User: What surface does this 78-residue minibinder cover on its target, a methyl-accepting chemotaxis protein signalling domain-containing protein from Jannaschia helgolandensis?

Target: MRQKETWQNDPIVRVEKHLYPLIPGLLRHSISAKAAGADLIRAVQKAASALRAAQHRYLDPIDIKLTPDTRSKFDDMANLLDRIAAALRDPAGLEATNFLDVEYLCGAFTDHVESTLDALRADFLNEVLARQERAKMLSTIAAKEVTSISRQIYFISINASVEAARAGDAGRGFAVIGEQIRGLSQDAAAALKRMSGSGARLQ

Starting binder: MSIRELILRAFMRILRRRLRREFLRPFIRSSEEIDVREVDERVDEKEESIEEQIEKELKDADVEEIVDDLEEFQDPFA

Backbone model:
Amino acid sequence: MRQKETWQNDPIVRVEKHLYPLIPGLLRHSISAKAAGADLIRAVQKAASALRAAQHRYLDPIDIKLTPDTRSKFDDMANLLDRIAAALRDPAGLEATNFLDVEYLCGAFTDHVESTLDALRADFLNEVLARQERAKMLSTIAAKEVTSISRQIYFISINASVEAARAGDAGRGFAVIGEQIRGLSQDAAAALKRMSGSGARLQ
Amino acid sequence: MSIRELILRAFMRILRRRLRREFLRPFIRSSEEIDVREVDERVDEKEESIEEQIEKELKDADVEEIVDDLEEFQDPFA
Repeated sequence: MRQKETWQNDPIVRVEKHLYPLIPGLLRHSISAKAAGADLIRAVQKAASALRAAQHRYLDPIDIKLTPDTRSKFDDMANLLDRIAAALRDPAGLEATNFLDVEYLCGAFTDHVESTLDALRADFLNEVLARQERAKMLSTIAAKEVTSISRQIYFISINASVEAARAGDAGRGFAVIGEQIRGLSQDAAAALKRMSGSGARLQ
Repeated sequence: MSIRELILRAFMRILRRRLRREFLRPFIRSSEEIDVREVDERVDEKEESIEEQIEKELKDADVEEIVDDLEEFQDPFA
């Protein structure tokens, strides 16, 4: 399996790549008590931009629409990241970033990151489950249609056998043919339940 | 709670989400039916095993070493 399919078609990984690195990056800033480097500030700003663009950039290509709750959490997280970036750039230095202590970063900030990602994870998983259920439902409808046709054939064969029995010896071949048709109808119904792809989904 | 404990708790929370993603990924990619409860049970089992190993491996690590490990863990495509 190519690496491209693993991460490019997974919007959760795309957003995680922007958010998770911020936790150790901000922790290092807090612990070192040094002014934030340009790379950290740029990463925070890029994450905010990615969250705001996520629907069109990451979700639209796979036809998944974020719920209003998830969009709200993305917006709230992006606004928080903008405030953090502003604090990191503030000329007042360490006083402007006092709120970015280890307790906050490992607590409420991590909670915000995980809550934002959990909302996305739920939207993604719910859509995947809905697509699987629709595929299963379509397979079931097709199977029922074939089963209905098979029942019609089965009743035709029974009626042919009855008419053959009324015709006596001249109709004995029709009775055999009627039984053969009935067997094929039953075999067709059974084969539909076992058909490749459809049989596994119908279970 | 110590600084060390706060960082390790954050580490474990992130680890759990990554494990869940890895266990769900094959089903999402193959369009196979997903048993979410079975996935979560497997995540719980693996997380418990990894937590024991992390506590052992990081018993003597200082705070900077733990932050370095967290940063390295966060890059899923490093």

Expert: It covers a mostly helical face. Binder helix 1 runs from a nonpolar patch at target Val102 and Cys106, past the acidic Asp111, Glu114 and Asp118, to Phe124 and Val128. Helix 3 lies along target Pro24, Leu27, Arg28 and Ile31. All structures and binding effects here are computed, and none has been tested experimentally.

User: If L70F were made, would binding suffer?

Expert: No, predicted binding improves. Leu70 in binder helix 3 touches only target Pro24, whereas Phe70 also reaches Ile23 and Leu27. The pose shifts and binder Ile28 leaves target Val128, but the ring's broader nonpolar contact probably outweighs that. This becomes the working design.

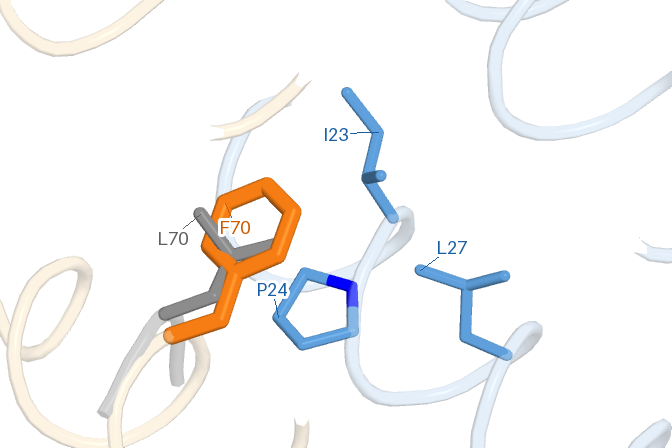
L70F beside target Ile23, Pro24 and Leu27, with the old side chain gray, the new one orange and target residues blue. The close-ups each come from a single predicted structure, whose polar contacts are dashed; the text follows the consensus of the predictions, so the two can differ.

User: Tell me plainly whether I3L+I7L+R17M helps or harms binding.

Expert: It harms predicted binding severely, leaving no reliable pose. In helix 1, Ile3 and Ile7 normally fit the patch around target Val102, while Arg17 pairs with target Glu114 and Asp118. Methionine cannot form those salt bridges and leucine branches differently from isoleucine, so either could be responsible.

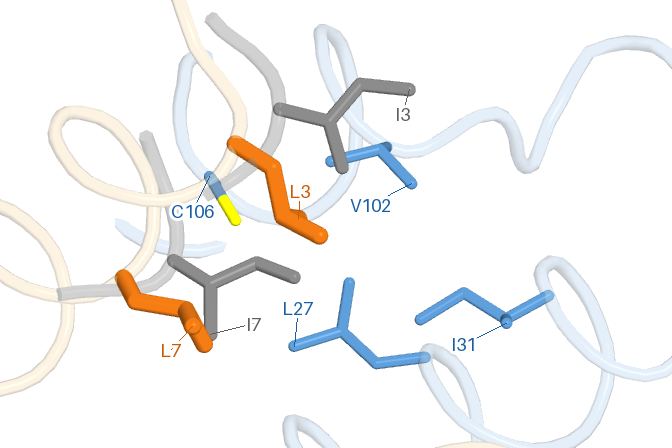
I3L and I7L overlaid on the earlier pose, near target Leu27, Ile31, Val102 and Cys106.

User: Is S31N+E71N+F77Y a neutral change?

Expert: No, it is predicted to be detrimental. Binder loop residues Asn31 and Tyr77 find new neighbors, the tyrosine settling against target Trp7 and Val13. However, Asn71 loses the salt bridge to target Arg28, and in the shifted pose binder Arg21 loses target Glu16. Those charge pairs may be worth more than the new contacts.

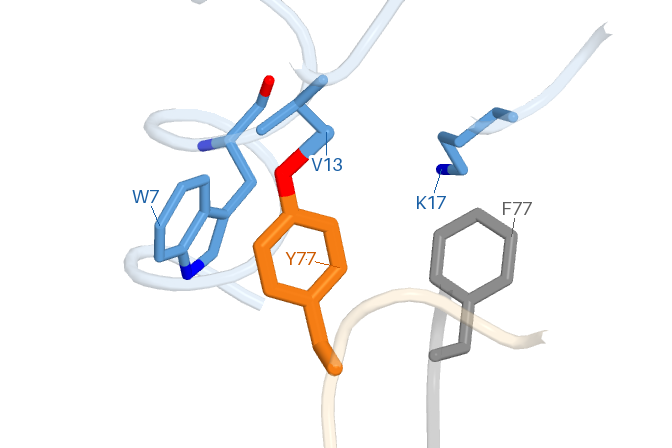
F77Y near target Trp7, Val13 and Lys17, with the old binder overlaid on the new pose.

User: Is I14W+R17D+Q74L a poorer binder than the working design?

Expert: Yes, far poorer in the predictions, with no dependable placement. Binder Ile14 and Gln74 ordinarily both touch target Tyr20. Tryptophan may crowd that spot, and Asp17 would face the target's like-charged Glu114 and Asp118, but this trial cannot separate the effects.

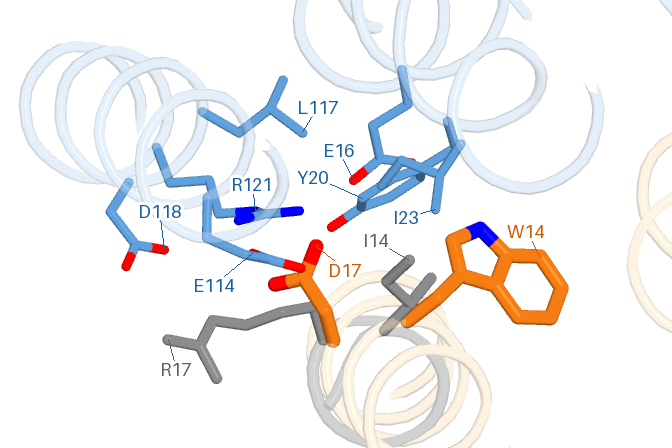
R17D and I14W overlaid on the earlier pose, near target Tyr20, Glu114 and Asp118.

User: Does R17Y+R29F+V67T reduce affinity?

Expert: Yes, computed affinity decreases. Binder Tyr17 lies against target Tyr20 and its neighbors and hydrogen-bonds to the Leu117 backbone, but both of arginine's salt bridges are gone, a plausible cost. Phe29 trades target Trp7 for Thr6 and Gln203, and Thr67 brings a polar group near target Leu27 and Ile31.

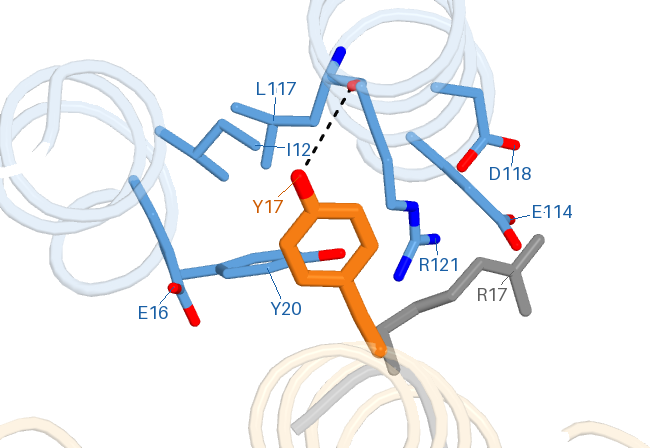
R17Y among target Tyr20, Glu114, Leu117, Asp118 and Arg121.

User: Should A10H+P76A+F77M be considered a gain-of-binding variant?

Expert: No, modeled binding drops sharply and no convincing complex forms. Binder Pro76 and Phe77 have little contact to lose, whereas Ala10 in helix 1 sits directly on target Cys106. Crowding by histidine is therefore the likeliest explanation, though it is not isolated.

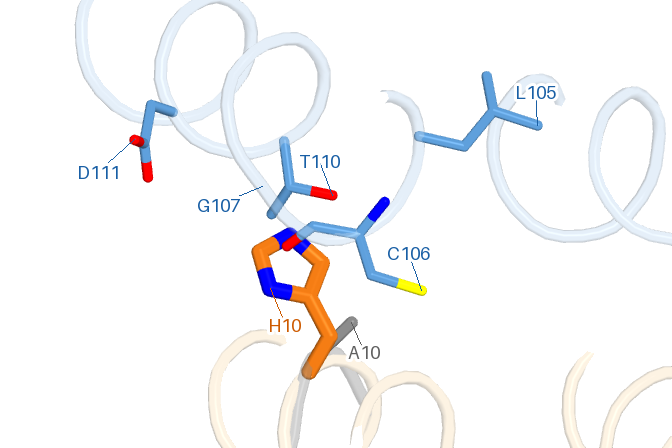
A10H overlaid on the earlier pose, near target Cys106, Gly107 and Thr110.

User: If S31G were made, would binding suffer?

Expert: Yes, it is expected to suffer. Ser31 in the binder loop only grazes target Gln132, and Gly31 gains a backbone hydrogen bond to it, so the contacts do not explain the loss.

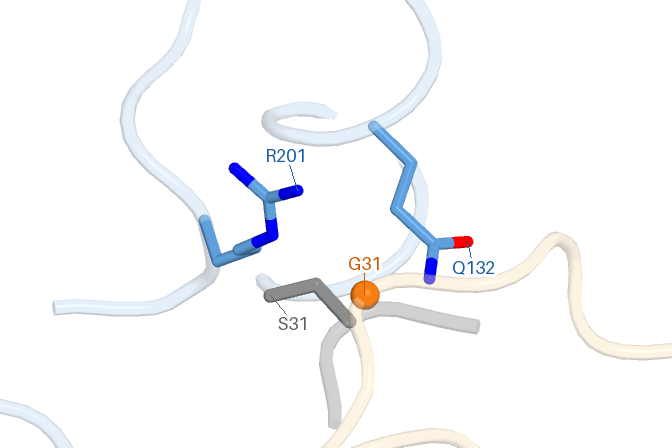
S31G near target Gln132 and Arg201.

User: Does A10L help or harm?

Expert: It harms predicted binding. Leu10 keeps target Cys106 and adds Thr110, but binder Ile7 loses its own contact with Cys106. The larger side chain may wedge the helices apart, which would also fit the histidine trial.

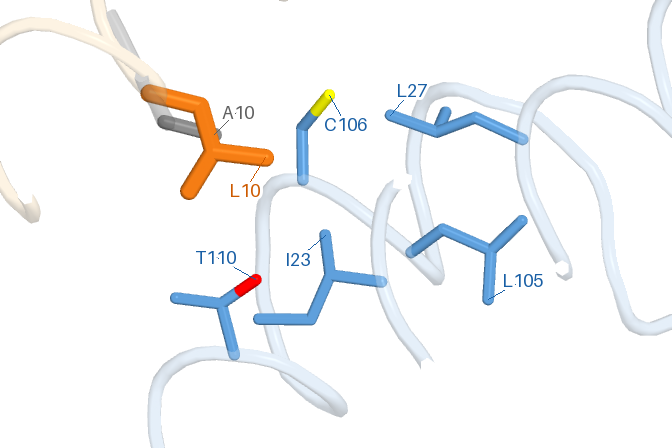
A10L near target Leu27, Cys106 and Thr110.

User: Is R21H+V67M+F77Y neutral as far as binding goes?

Expert: Yes, about neutral in the predictions, so the working design still carries only L70F. Binder His21 replaces a salt bridge to target Glu16 with a hydrogen bond to Asp10. Met67 adds target Ile31 to its contacts, and Tyr77 finds no lasting partner. Gains and losses may cancel.

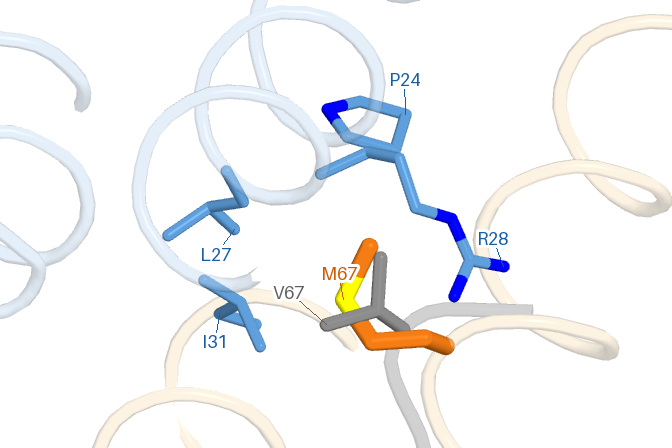
V67M beside target Pro24, Leu27, Arg28 and Ile31.

User: Is V63M+V67D+P76Y a poorer binder than the working design?

Expert: Yes, it is modeled as much poorer, without a trustworthy pose. The two helix 3 valines normally cover a largely nonpolar strip including target Leu27 and Ile31. Burying aspartate's charge there is probably costly, although the other substitutions may contribute.

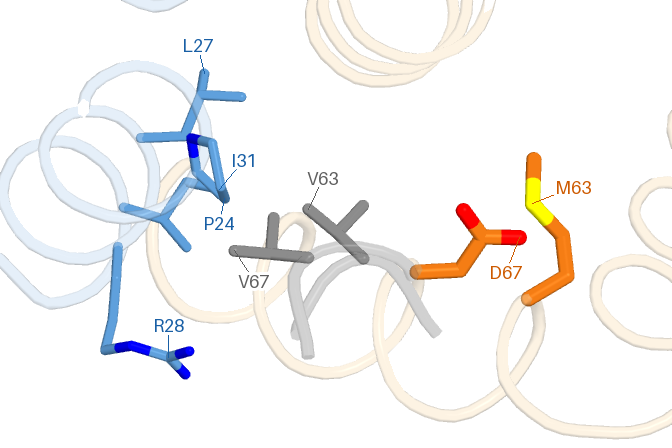
V67D and V63M overlaid on the earlier pose, near target Pro24, Leu27, Arg28 and Ile31.

User: Does R17H+V63F+D68K reduce affinity?

Expert: Yes, predicted affinity falls steeply, and the binder cannot be placed reliably. Mostly uncharged histidine is unlikely to preserve Arg17's salt bridges, and Lys68 would repel target Arg28, which Asp68 attracts. Phe63 may also be too bulky against target Ile31.

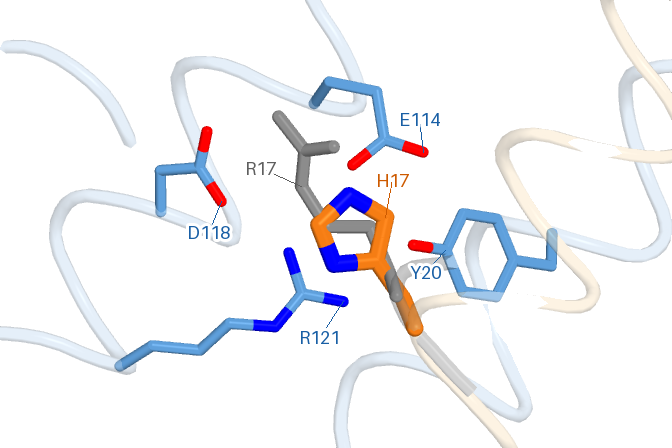
R17H overlaid on the earlier pose, near target Tyr20, Glu114, Asp118 and Arg121.

User: Should R18I+I28L+S31G count as a gain-of-binding variant?

Expert: Yes, it gains predicted binding, and all three substitutions enter the working design. Where binder Ile28 touches target Phe124, Leu28 lies against Leu125 and Val128 and makes a backbone hydrogen bond to Gln132. Ile18 and Gly31 only brush the target. As the pose shifts, binder Arg25 pairs with target Asp10, while binder Gln74 loses target Tyr20 and Pro21. Since S31G alone is unfavorable, Leu28 is a plausible contributor, but no trial isolates it.

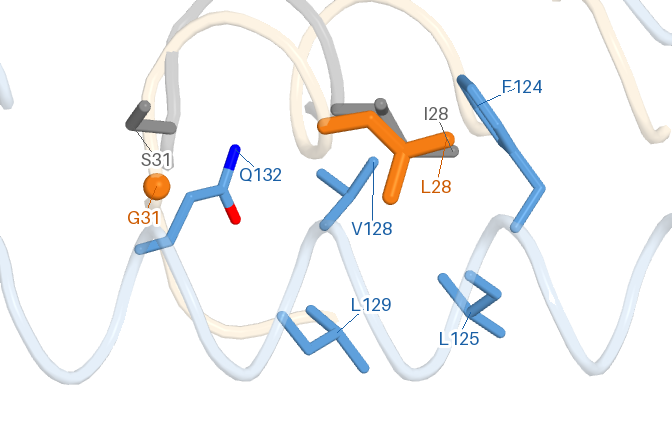
I28L and S31G near target Phe124, Leu125, Val128 and Gln132, with the old binder overlaid on the new pose.

User: Would binding suffer with I34V+V36I+A78V?

Expert: No, computed binding improves, and these three are carried forward too. At the binder's tail, Ala78 touches target Lys17, and the larger Val78 also reaches nonpolar Val13. Val34 gives up faint contacts with target Leu125 and Leu129, and position 36 in helix 2 stays off the interface. The gain could come from the tail or from the accompanying shift in pose.

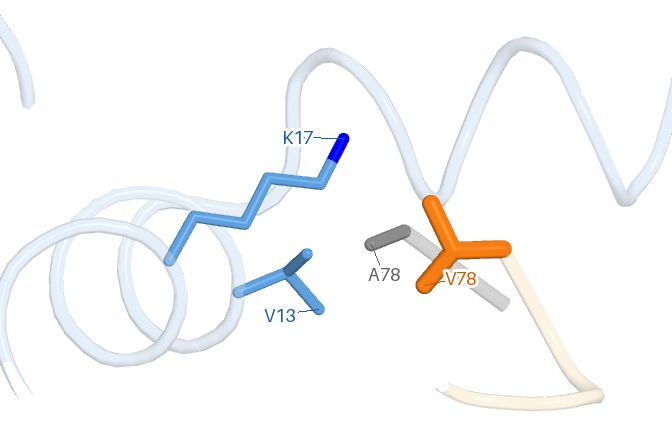
A78V beside target Val13 and Lys17.

User: Plainly, does E22Q help or harm?

Expert: It harms modeled binding. Neither side chain at this helix 1 position holds a target contact, so the effect appears indirect: the pose moves, and binder Leu28 loses target Leu125.

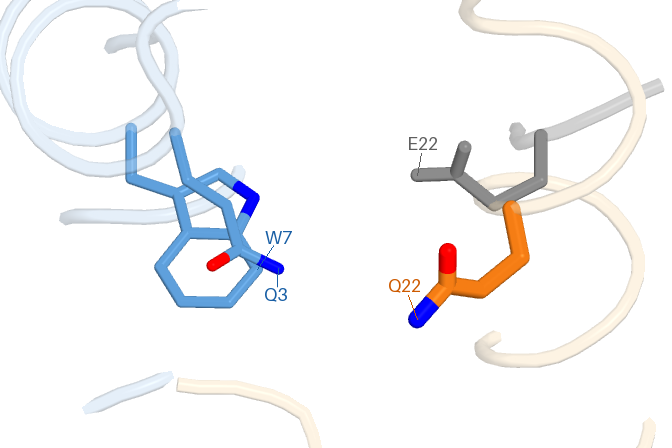
E22Q with target Gln3 and Trp7.

User: Is L6M+R13E+V63E a neutral change?

Expert: No, it is predicted to be highly detrimental, with no credible bound arrangement. Binder Arg13 normally pairs with target Asp111, which glutamate would repel. Glu63 would put a charge against target Ile31, and Met6 alters a contact with target Val102, Glu103 and Cys106. Any of these could matter.

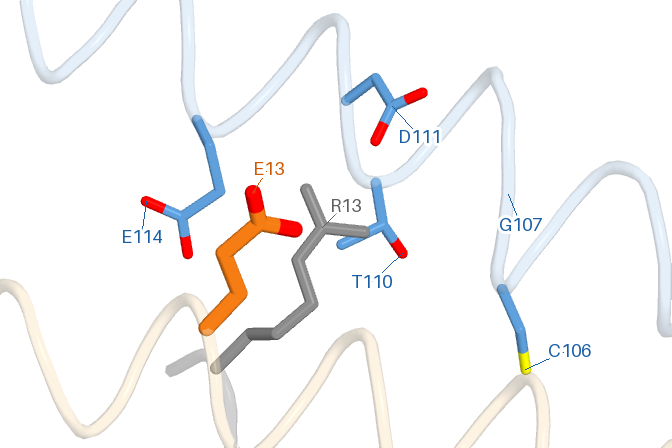
R13E overlaid on the earlier pose, near target Thr110, Asp111 and Glu114.

User: Is the I3A variant a poorer binder than the working design?

Expert: Yes, far poorer by prediction, and its placement becomes uncertain. Binder Ile3 rests on target Val102, and alanine is probably too short to reach it. With nothing else changed, this suggests that the small hydrophobic contact anchors the start of helix 1.

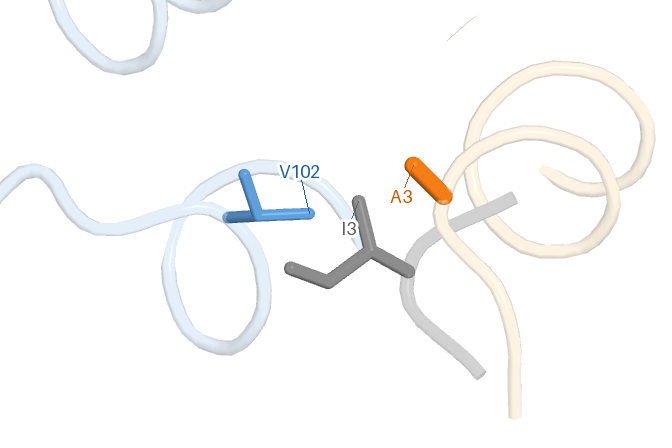
I3A overlaid on the earlier pose, beside target Val102.

User: Does R17L+E22Q+E64A reduce affinity?

Expert: Yes, expected affinity decreases. Binder Leu17 touches target Tyr20, Glu114 and Arg121 but forms no salt bridges, and Ala64 retains little contact with target Ile31. In the shifted pose, binder Leu28 exchanges target Leu125 and Gln132 for Phe124. E22Q is unfavorable alone, so the loss cannot be pinned on Leu17.

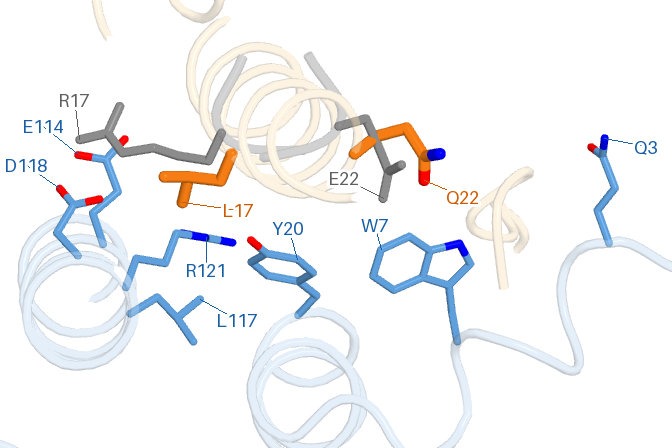
R17L and E22Q with target Trp7, Tyr20, Glu114, Asp118 and Arg121.

User: Which design comes out best, and what does this target want from a binder?

Expert: The best is R18I+I28L+S31G+I34V+V36I+L70F+A78V, predicted to bind far better than the start.

Final binder: MSIRELILRAFMRILRRILRREFLRPFLRSGEEVDIREVDERVDEKEESIEEQIEKELKDADVEEIVDDFEEFQDPFV

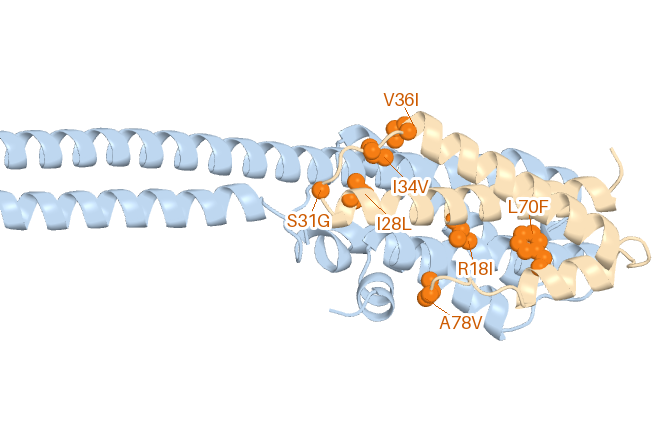
The final complex, with the target pale blue, the binder pale orange and side chains that differ from the start as orange spheres.

The predictions favor a helix 1 with nonpolar ends and a positively charged middle. At one end, binder Ile3, Leu6 and Ile7 cover target Val102 and Cys106, with a small Ala10 alongside. At the other, Leu28 meets target Leu125 and Val128. Between them, Ile14 touches target Tyr20, and arginines answer the target's acids: Arg13 with Asp111, Arg17 with Glu114 and Asp118, Arg21 with Glu16, and Arg25 with Asp10.

On helix 3, they favor aromatic Phe70 over target Ile23, Pro24 and Leu27, nonpolar residues at 63 and 67, and acidic Asp68 and Glu71 around target Arg28. In the tail, Val78 adds contact with target Val13.

Single substitutions argue against shrinking binder Ile3, enlarging Ala10 or neutralizing Glu22. Combined trials argue, less directly, against replacing Arg17, reversing the charge at 13 or 68, or placing acids at 63 or 67.